# Shaping an antibody Fv against a DUF3343 protein

A phenylalanine projecting from a helix was the landmark of this site on a DUF3343 domain-containing protein from Tissierellia. All structures and binding effects described here were predicted by a model, and experiments might show otherwise.

Target: MNKYIVFHSTSLVFKSEKIIKDRNIDYKIIPTPKIYDQVYCGVCICIDEGNYNRVKKLLNDNYIEHYTG

Starting Fv: VH: QVKLVESGGGVVQPGRSLRLSCEASGFTDDTYADHWVRQAPGKGLEWVAVIIGSENIKYYADSVKGRFTISRDNSKNTVFMQMDSLRAEDTAVYYCHRILFGLDDIEDYWGQGTLVTVSS VL: DIQMTQSPSTLSASVGDRVTITCRASQFIWDELAWYQQKPGKAPKLLIYKASSLQSGVPSRFSGSGSETHFTLTISSLQPDDVATYYCQETKSVQVTFGQGTKVEIK

Backbone model:
Amino acid sequence: MNKYIVFHSTSLVFKSEKIIKDRNIDYKIIPTPKIYDQVYCGVCICIDEGNYNRVKKLLNDNYIEHYTG
Amino acid sequence: QVKLVESGGGVVQPGRSLRLSCEASGFTDDTYADHWVRQAPGKGLEWVAVIIGSENIKYYADSVKGRFTISRDNSKNTVFMQMDSLRAEDTAVYYCHRILFGLDDIEDYWGQGTLVTVSS
Amino acid sequence: DIQMTQSPSTLSASVGDRVTITCRASQFIWDELAWYQQKPGKAPKLLIYKASSLQSGVPSRFSGSGSETHFTLTISSLQPDDVATYYCQETKSVQVTFGQGTKVEIK
Repeated sequence: MNKYIVFHSTSLVFKSEKIIKDRNIDYKIIPTPKIYDQVYCGVCICIDEGNYNRVKKLLNDNYIEHYTG
Repeated sequence: QVKLVESGGGVVQPGRSLRLSCEASGFTDDTYADHWVRQAPGKGLEWVAVIIGSENIKYYADSVKGRFTISRDNSKNTVFMQMDSLRAEDTAVYYCHRILFGLDDIEDYWGQGTLVTVSS
Repeated sequence: DIQMTQSPSTLSASVGDRVTITCRASQFIWDELAWYQQKPGKAPKLLIYKASSLQSGVPSRFSGSGSETHFTLTISSLQPDDVATYYCQETKSVQVTFGQGTKVEIK
């Protein structure tokens, strides 16, 4: 099952992608689903459910502001 | 050691096509977006298109939608822009532009641009 | 889509003057704003990112401020080398929108 992590800017998406990729965690950059598309930027990160909590911890440890659904 | 080089500009008549290339060298990451930005003579900067991520997510300015196609060949470290149905208002210098975001810094890269002139 | 509006379009000042350029976003962009300098025949050069962070190698007379929808670029003491056109750019969206530019001239 896929989970989404959304960000308020593309710069945060790309910083997060670098952290995730450096740890060899599978991810995709996708268009932000419409249900999240209010103040957030138009792309987000899609993560398998099994990695979701690990990725959120990595982002928190690196002080990257993010939002989850 | 990191460098962007555009090519493929030229003079063409309205309705014709050109294909621009932007060759990237020295990059070890692929955690960025590649943009095309154009500047008409004596005018400001105008964003044209972007290609994002391994899924090649593409977005276009309204002024070029349906006529321009951005693409990427990762084996050649090259971003392309196919420009079809060219119009006089497409006359501009076309830059490729890449931003690489670090945690506390950024790296900002532009090519030197390639001129496209559309005239009858 | 985000629209970026710069003012003024053209600015003339004397060497040593304090110069301020403003940029307004049509929607909330947090601090996701960059400032560029462009000289004729050259690619743009990044001066400021994240509204107020000075890029490496840029003189300290350049500074940026603002957040949300209102942003300023300030040159504390205009130098001849600062004659250029300046652009703001929003960096929130996938479409990185530029302002229309401000041409700075010496009187």

Antibody residues are marked HC (heavy chain) or LC (light chain) and numbered sequentially along each chain, without an antibody numbering scheme. Initially, target Phe14 lay against HC Ala33, HC Ile52 and HC Phe101. CDR-H2 covered the target strand from Lys28 to Pro31, while the LC met target His8 through Ser11. Each design was built from, and compared with, the best so far, called the template.

## Design 1

HC p.Asp29Trp was predicted to be neutral and was not retained. The aspartate had made no lasting contact, whereas the indole lay against target Glu17, Lys18 and Lys21. Covering more of the helix brought no evident benefit.

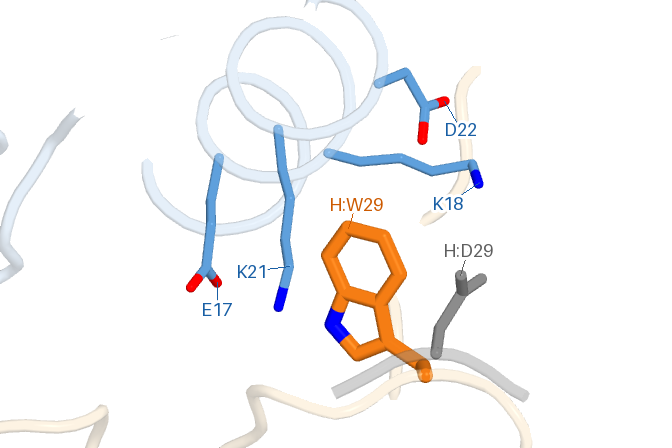
HC p.Asp29Trp is shown with the old side chain gray, the new one orange, and target Glu17, Lys18, Lys21 and Asp22 blue. Dashes in these pictures mark polar contacts in a single prediction; a bond that most other predictions lack is treated as absent in the text.

## Design 2

With HC p.Thr31Val/LC p.Thr91Phe, the modelled interaction got stronger, giving a new template. HC Thr31 had only grazed the helix, but valine rested against target Glu17 and Lys18, plausibly suiting their aliphatic stems. LC Phe91 kept its main-chain hydrogen bond to target Thr10 and added a backbone-to-backbone one. Neither substitution could be credited alone.

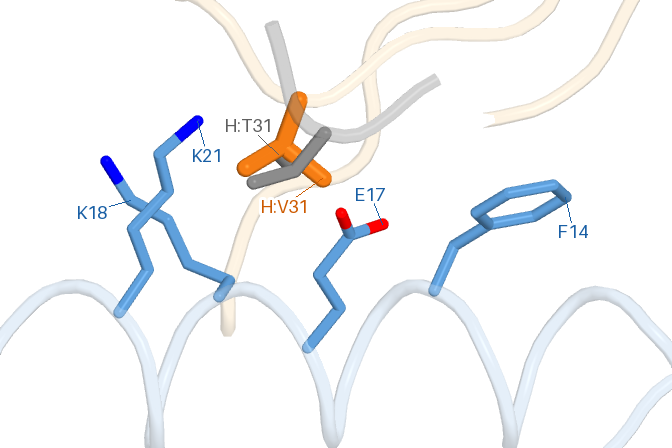
HC p.Thr31Val is shown beside target Phe14, Glu17, Lys18 and Lys21.

## Design 3

HC p.Ile52Met was predicted to weaken binding and was discarded. Methionine still met target Phe14, but nearby HC Ile57 lost target Ile30 and Pro31. A flexible side chain may have supported CDR-H2 less well than β-branched isoleucine.

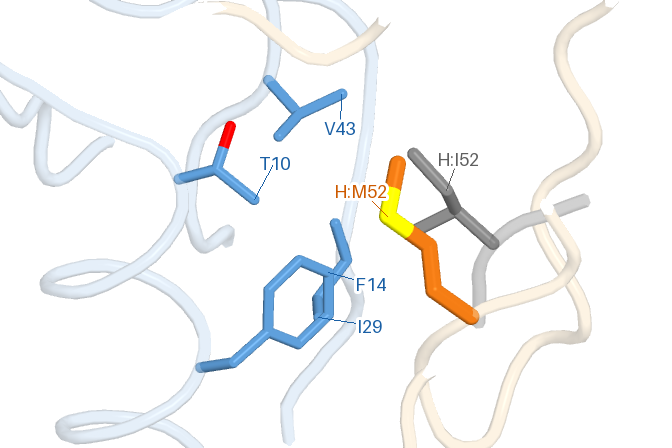
HC p.Ile52Met appears with target Thr10, Phe14, Ile29 and Val43.

## Design 4

HC p.Phe101Tyr/LC p.Phe91Leu left predicted binding about the same, so the template stood. Tyrosine preserved the contacts with target Ser11 and Phe14 and added Lys15, while LC Leu91 lost the hydrogen bonds to target Thr10. A gain and a loss may have cancelled.

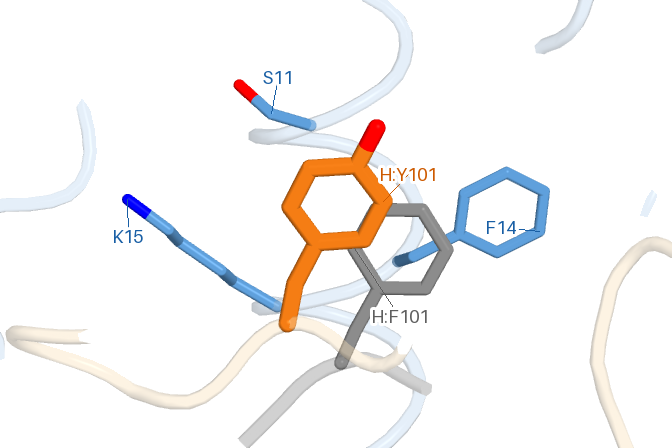
HC p.Phe101Tyr is drawn with target Ser11, Phe14 and Lys15.

## Design 5

HC p.Tyr59Ser/LC p.Phe91Arg was expected to be a much weaker binder and was dropped. Serine lost the tyrosine's contact with target Val43, and arginine lost the backbone-to-backbone bond with target Thr10. HC Ile57 also left target Pro31. Removing either ring, or introducing the charge, could have been responsible.

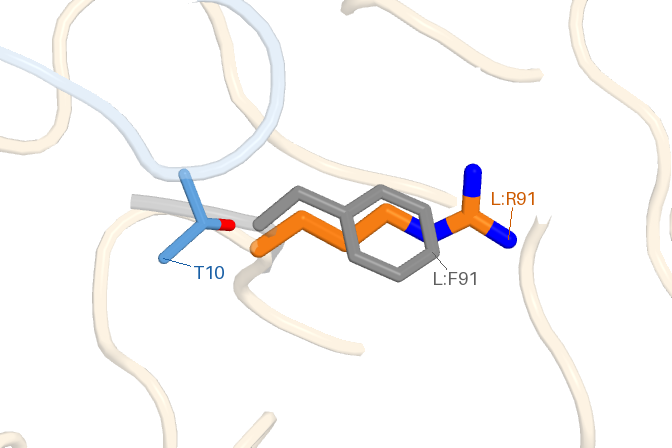
LC p.Phe91Arg is shown beside target Thr10.

## Design 6

HC p.Ile52Leu was predicted to be deleterious, and isoleucine stayed. Leucine kept target Phe14 and even reached Ile29, so the contacts did not explain the decline. As with methionine, the loss of β-branching may have mattered.

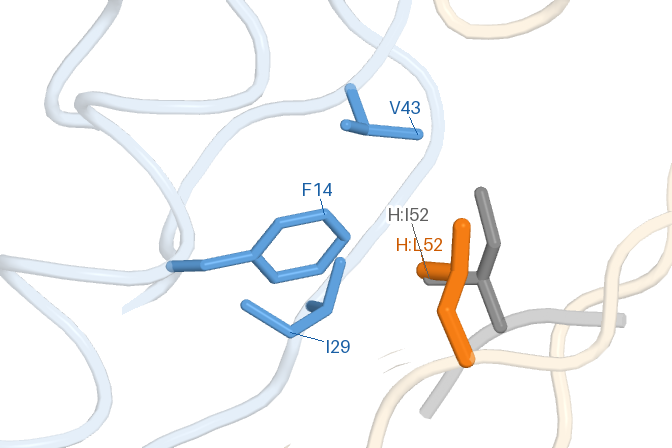
HC p.Ile52Leu appears with target Phe14, Ile29 and Val43.

## Design 7

HC p.Ser54Lys was neutral in the predictions and was not adopted. Serine had had no stable partner, whereas lysine hydrogen-bonded to the backbone of target Tyr27. HC Glu55 also bonded to the backbone of target Ile29, but HC Tyr59 lost target Val43. The new bonds may have merely offset that loss and the cost of displacing water.

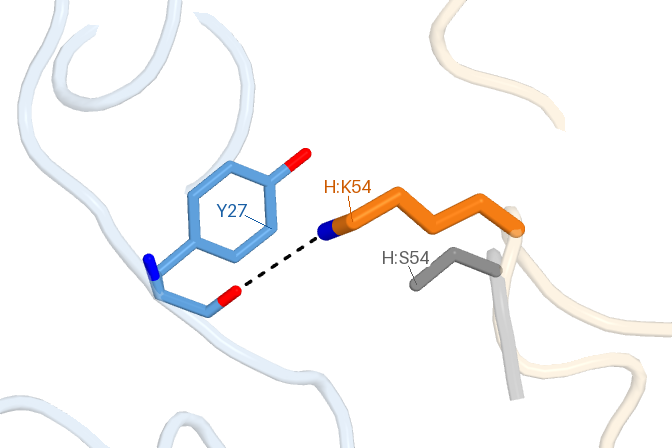
HC p.Ser54Lys is drawn with target Tyr27.

## Design 8

The modelled interaction got weaker with HC p.Glu55Asp, which was set aside. Glutamate had lain against target Lys28, but aspartate, one methylene shorter, scarcely reached it. HC Ile57 lost target Pro31 as well. With charge conserved, reach was the likelier explanation.

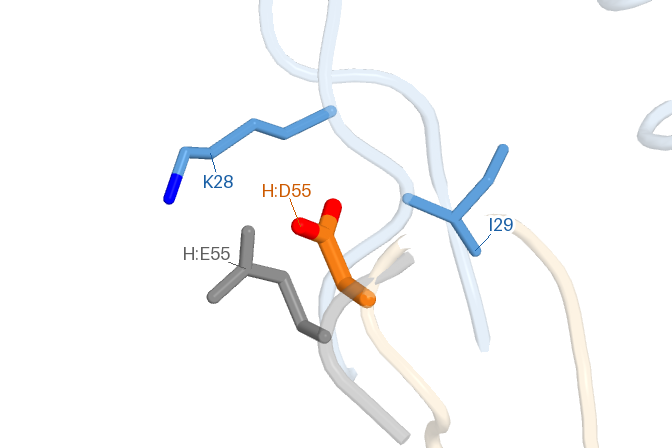
HC p.Glu55Asp is shown near target Lys28 and Ile29.

## Design 9

HC p.Asp108Ser was predicted to be beneficial and entered the template. Neither residue at this CDR-H3 position made lasting contact with the target. Elsewhere, LC Lys92 and LC Val94 gained main-chain hydrogen bonds to target Thr10, while LC Phe91 lost one. The effect was presumably indirect, through loop conformation or charge.

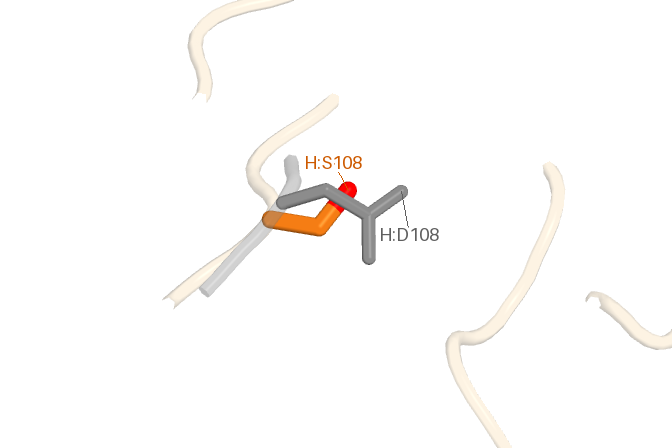
HC p.Asp108Ser is shown with no target residue close enough to draw.

## Design 10

LC p.Lys92His was expected to be a weaker binder, so lysine remained. Histidine kept the contacts with target Ser9 and Thr10 and added a hydrogen bond to the His8 backbone. However, LC Phe91 lost its backbone pairing with target Thr10 and Ser11, which may have outweighed the gain.

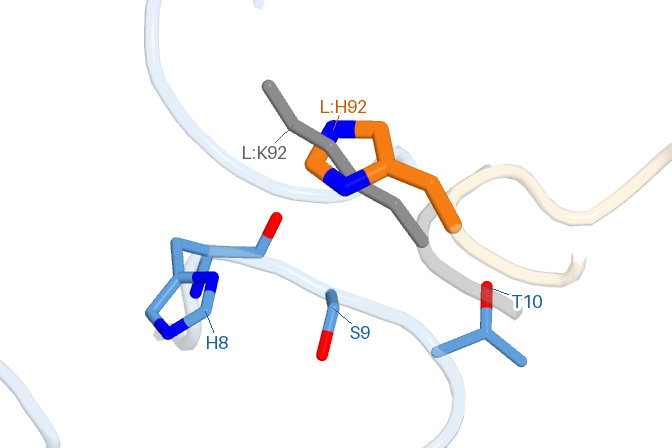
LC p.Lys92His appears with target His8, Ser9 and Thr10.

## Design 11

HC p.Tyr32Asp was predicted to strengthen binding and was carried forward. Tyrosine had leaned on target Glu17, whereas aspartate touched Phe14. HC Phe101 meanwhile gained target Thr10 and lost Lys15. The new carboxylate lay near target Glu17, normally a repulsive arrangement, so a better steric fit may have outweighed an electrostatic cost.

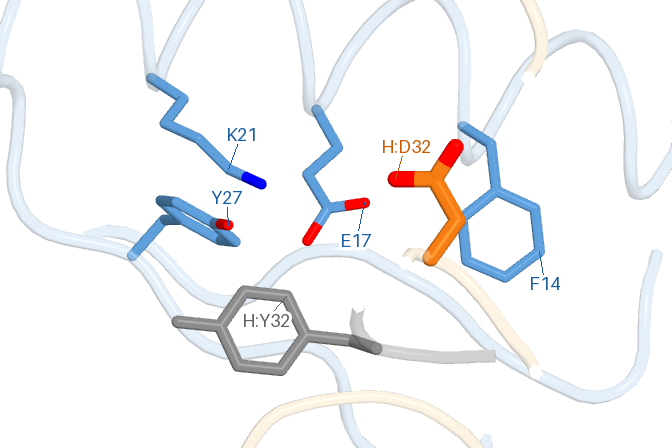
HC p.Tyr32Asp is drawn with target Phe14, Glu17, Lys21 and Tyr27.

## Design 12

HC p.Asp30Asn/LC p.Val94Phe was predicted to be strongly deleterious and was rejected. HC residue 30 only brushed target Lys21 in either form. LC Phe94 met target Gly42 instead of Val43, while LC Phe91 and LC Ser93 lost main-chain bonds around target Thr10. The bulky ring may have displaced CDR-L3, although the lost HC charge could also have contributed.

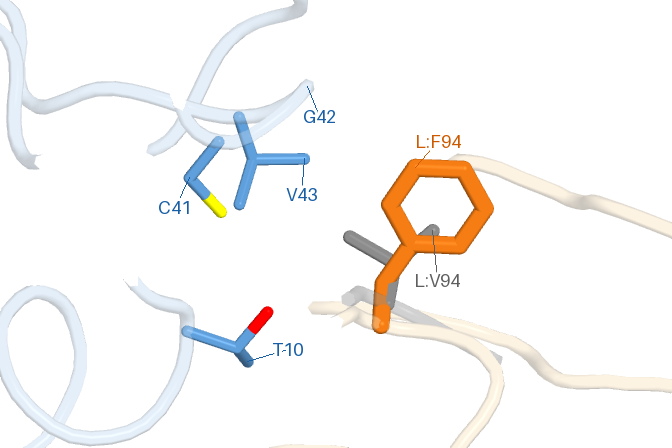
LC p.Val94Phe is shown with target Thr10, Cys41, Gly42 and Val43.

## Design 13

With HC p.Phe101Asp/HC p.Leu103Glu, the modelled interaction got far weaker, and the template was kept. Phenylalanine had covered target Thr10, Ser11 and Phe14, and leucine had met target Ile19. The new complex could not be modelled reliably, leaving its contacts unknown. Carboxylates were probably poor replacements for nonpolar packing groups.

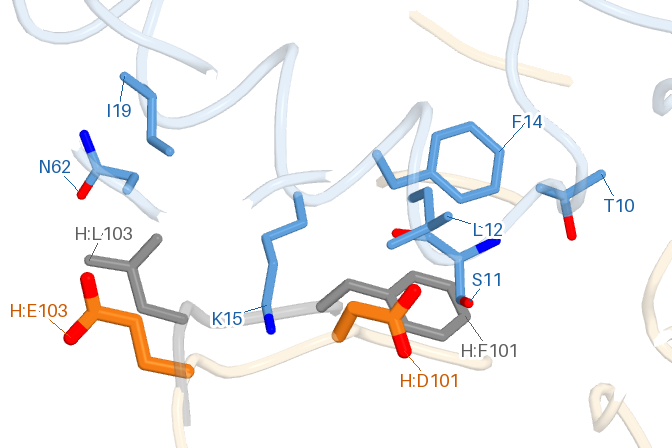
HC p.Phe101Asp/HC p.Leu103Glu appears with target residues including Thr10, Ser11, Phe14, Lys15 and Ile19.

## Design 14

HC p.Ile57Val/HC p.Phe101Tyr was expected to be a stronger binder and became the template. Valine gave up target Ile29 but kept Ile30, Pro31 and Val43. Tyrosine preserved the ring's contacts and hydrogen-bonded through its main chain to target Lys18. HC Ile52 gained target Val43 and HC Tyr59 settled against target Gly42, suggesting a better-seated CDR-H2. The contributions of the two substitutions were not separated.

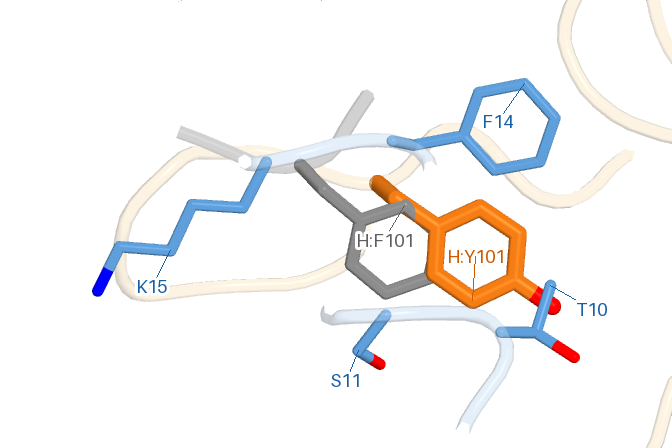
HC p.Phe101Tyr is shown beside target Thr10, Ser11, Phe14 and Lys15.

## Design 15

HC p.Tyr59His/HC p.Tyr101Phe was predicted to weaken binding greatly and was discarded. Histidine lost the packing and hydrogen bond at target Gly42, while phenylalanine lost target Thr10 and Lys18. Because HC Phe101 had served in earlier templates, HC His59 was the likelier cause, though it was not tested alone.

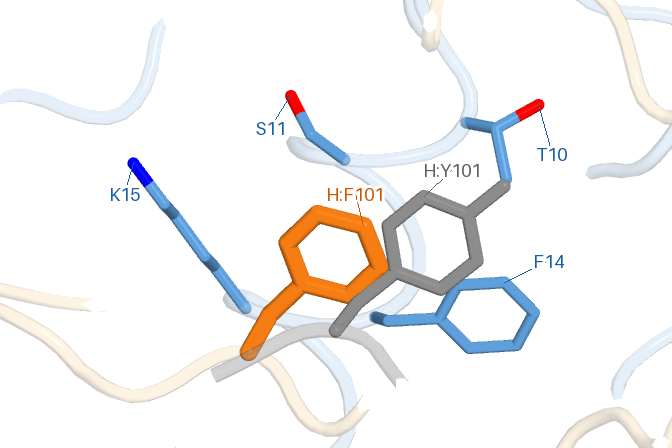
HC p.Tyr101Phe is drawn with target Thr10, Ser11, Phe14 and Lys15.

## Design 16

HC p.Ile52Phe made the modelled interaction weaker and was not retained. The ring kept target Phe14 and Val43 and reached Thr10, but LC Val94 lost its hydrogen bond to that threonine. Once more, hydrophobicity seemed insufficient without the shape of isoleucine.

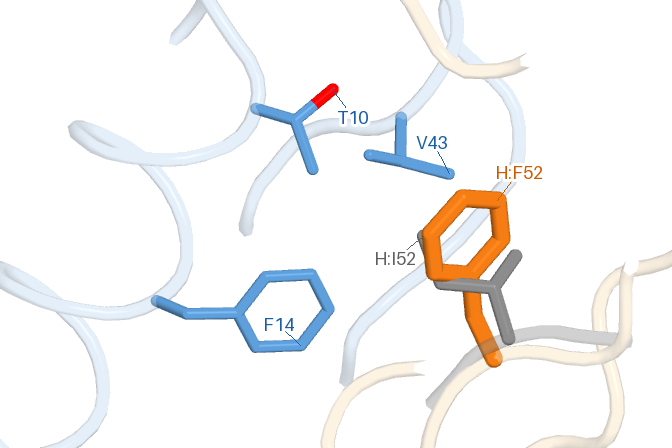
HC p.Ile52Phe appears with target Thr10, Phe14 and Val43.

## Design 17

HC p.Tyr101Gln was predicted to be deleterious, so tyrosine stayed. Glutamine touched target Ser11, Phe14 and Lys15 but lost Thr10 and the bond to Lys18. A flexible amide probably complemented target Phe14 less well than an aromatic ring.

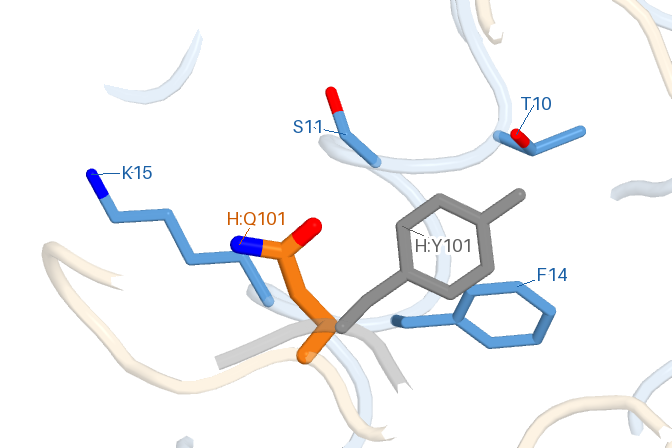
HC p.Tyr101Gln is shown with target Thr10, Ser11, Phe14 and Lys15.

## What the target favored

Design 14 was the best overall and was expected to be a much stronger binder than the starting Fv, with a confidently modelled interface. It carried HC p.Thr31Val/p.Tyr32Asp/p.Ile57Val/p.Phe101Tyr/p.Asp108Ser and LC p.Thr91Phe.

Final Fv: VH: QVKLVESGGGVVQPGRSLRLSCEASGFTDDVDADHWVRQAPGKGLEWVAVIIGSENVKYYADSVKGRFTISRDNSKNTVFMQMDSLRAEDTAVYYCHRILYGLDDIESYWGQGTLVTVSS VL: DIQMTQSPSTLSASVGDRVTITCRASQFIWDELAWYQQKPGKAPKLLIYKASSLQSGVPSRFSGSGSETHFTLTISSLQPDDVATYYCQEFKSVQVTFGQGTKVEIK

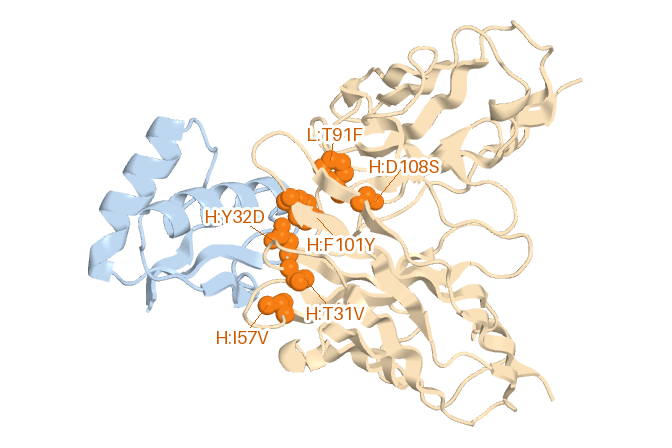
The final complex is shown with the target pale blue, the Fv pale orange and the side chains that differ from the start as orange spheres.

Around target Phe14, the predictions favored an aromatic ring at HC 101, isoleucine at HC 52 and aspartate over tyrosine at HC 32. Along the target strand and the Gly42–Val43 segment, they favored the reach of glutamate at HC 55 and, judging from paired substitutions, a compact aliphatic residue at HC 57 and tyrosine at HC 59. HC Asp30 supplied a salt bridge to target Lys21, and serine was preferred to aspartate at HC 108, away from the contact surface.

LC residues 92 to 94 held target Thr10 through main-chain hydrogen bonds, best with lysine at LC 92 and, less certainly, a small valine at LC 94. The predictions argued against disturbing that backbone network, reshaping HC 52, shortening HC 55 or HC 59, and placing acids at both HC 101 and HC 103. Added contacts alone did not ensure stronger predicted binding, especially when neighboring ones were lost.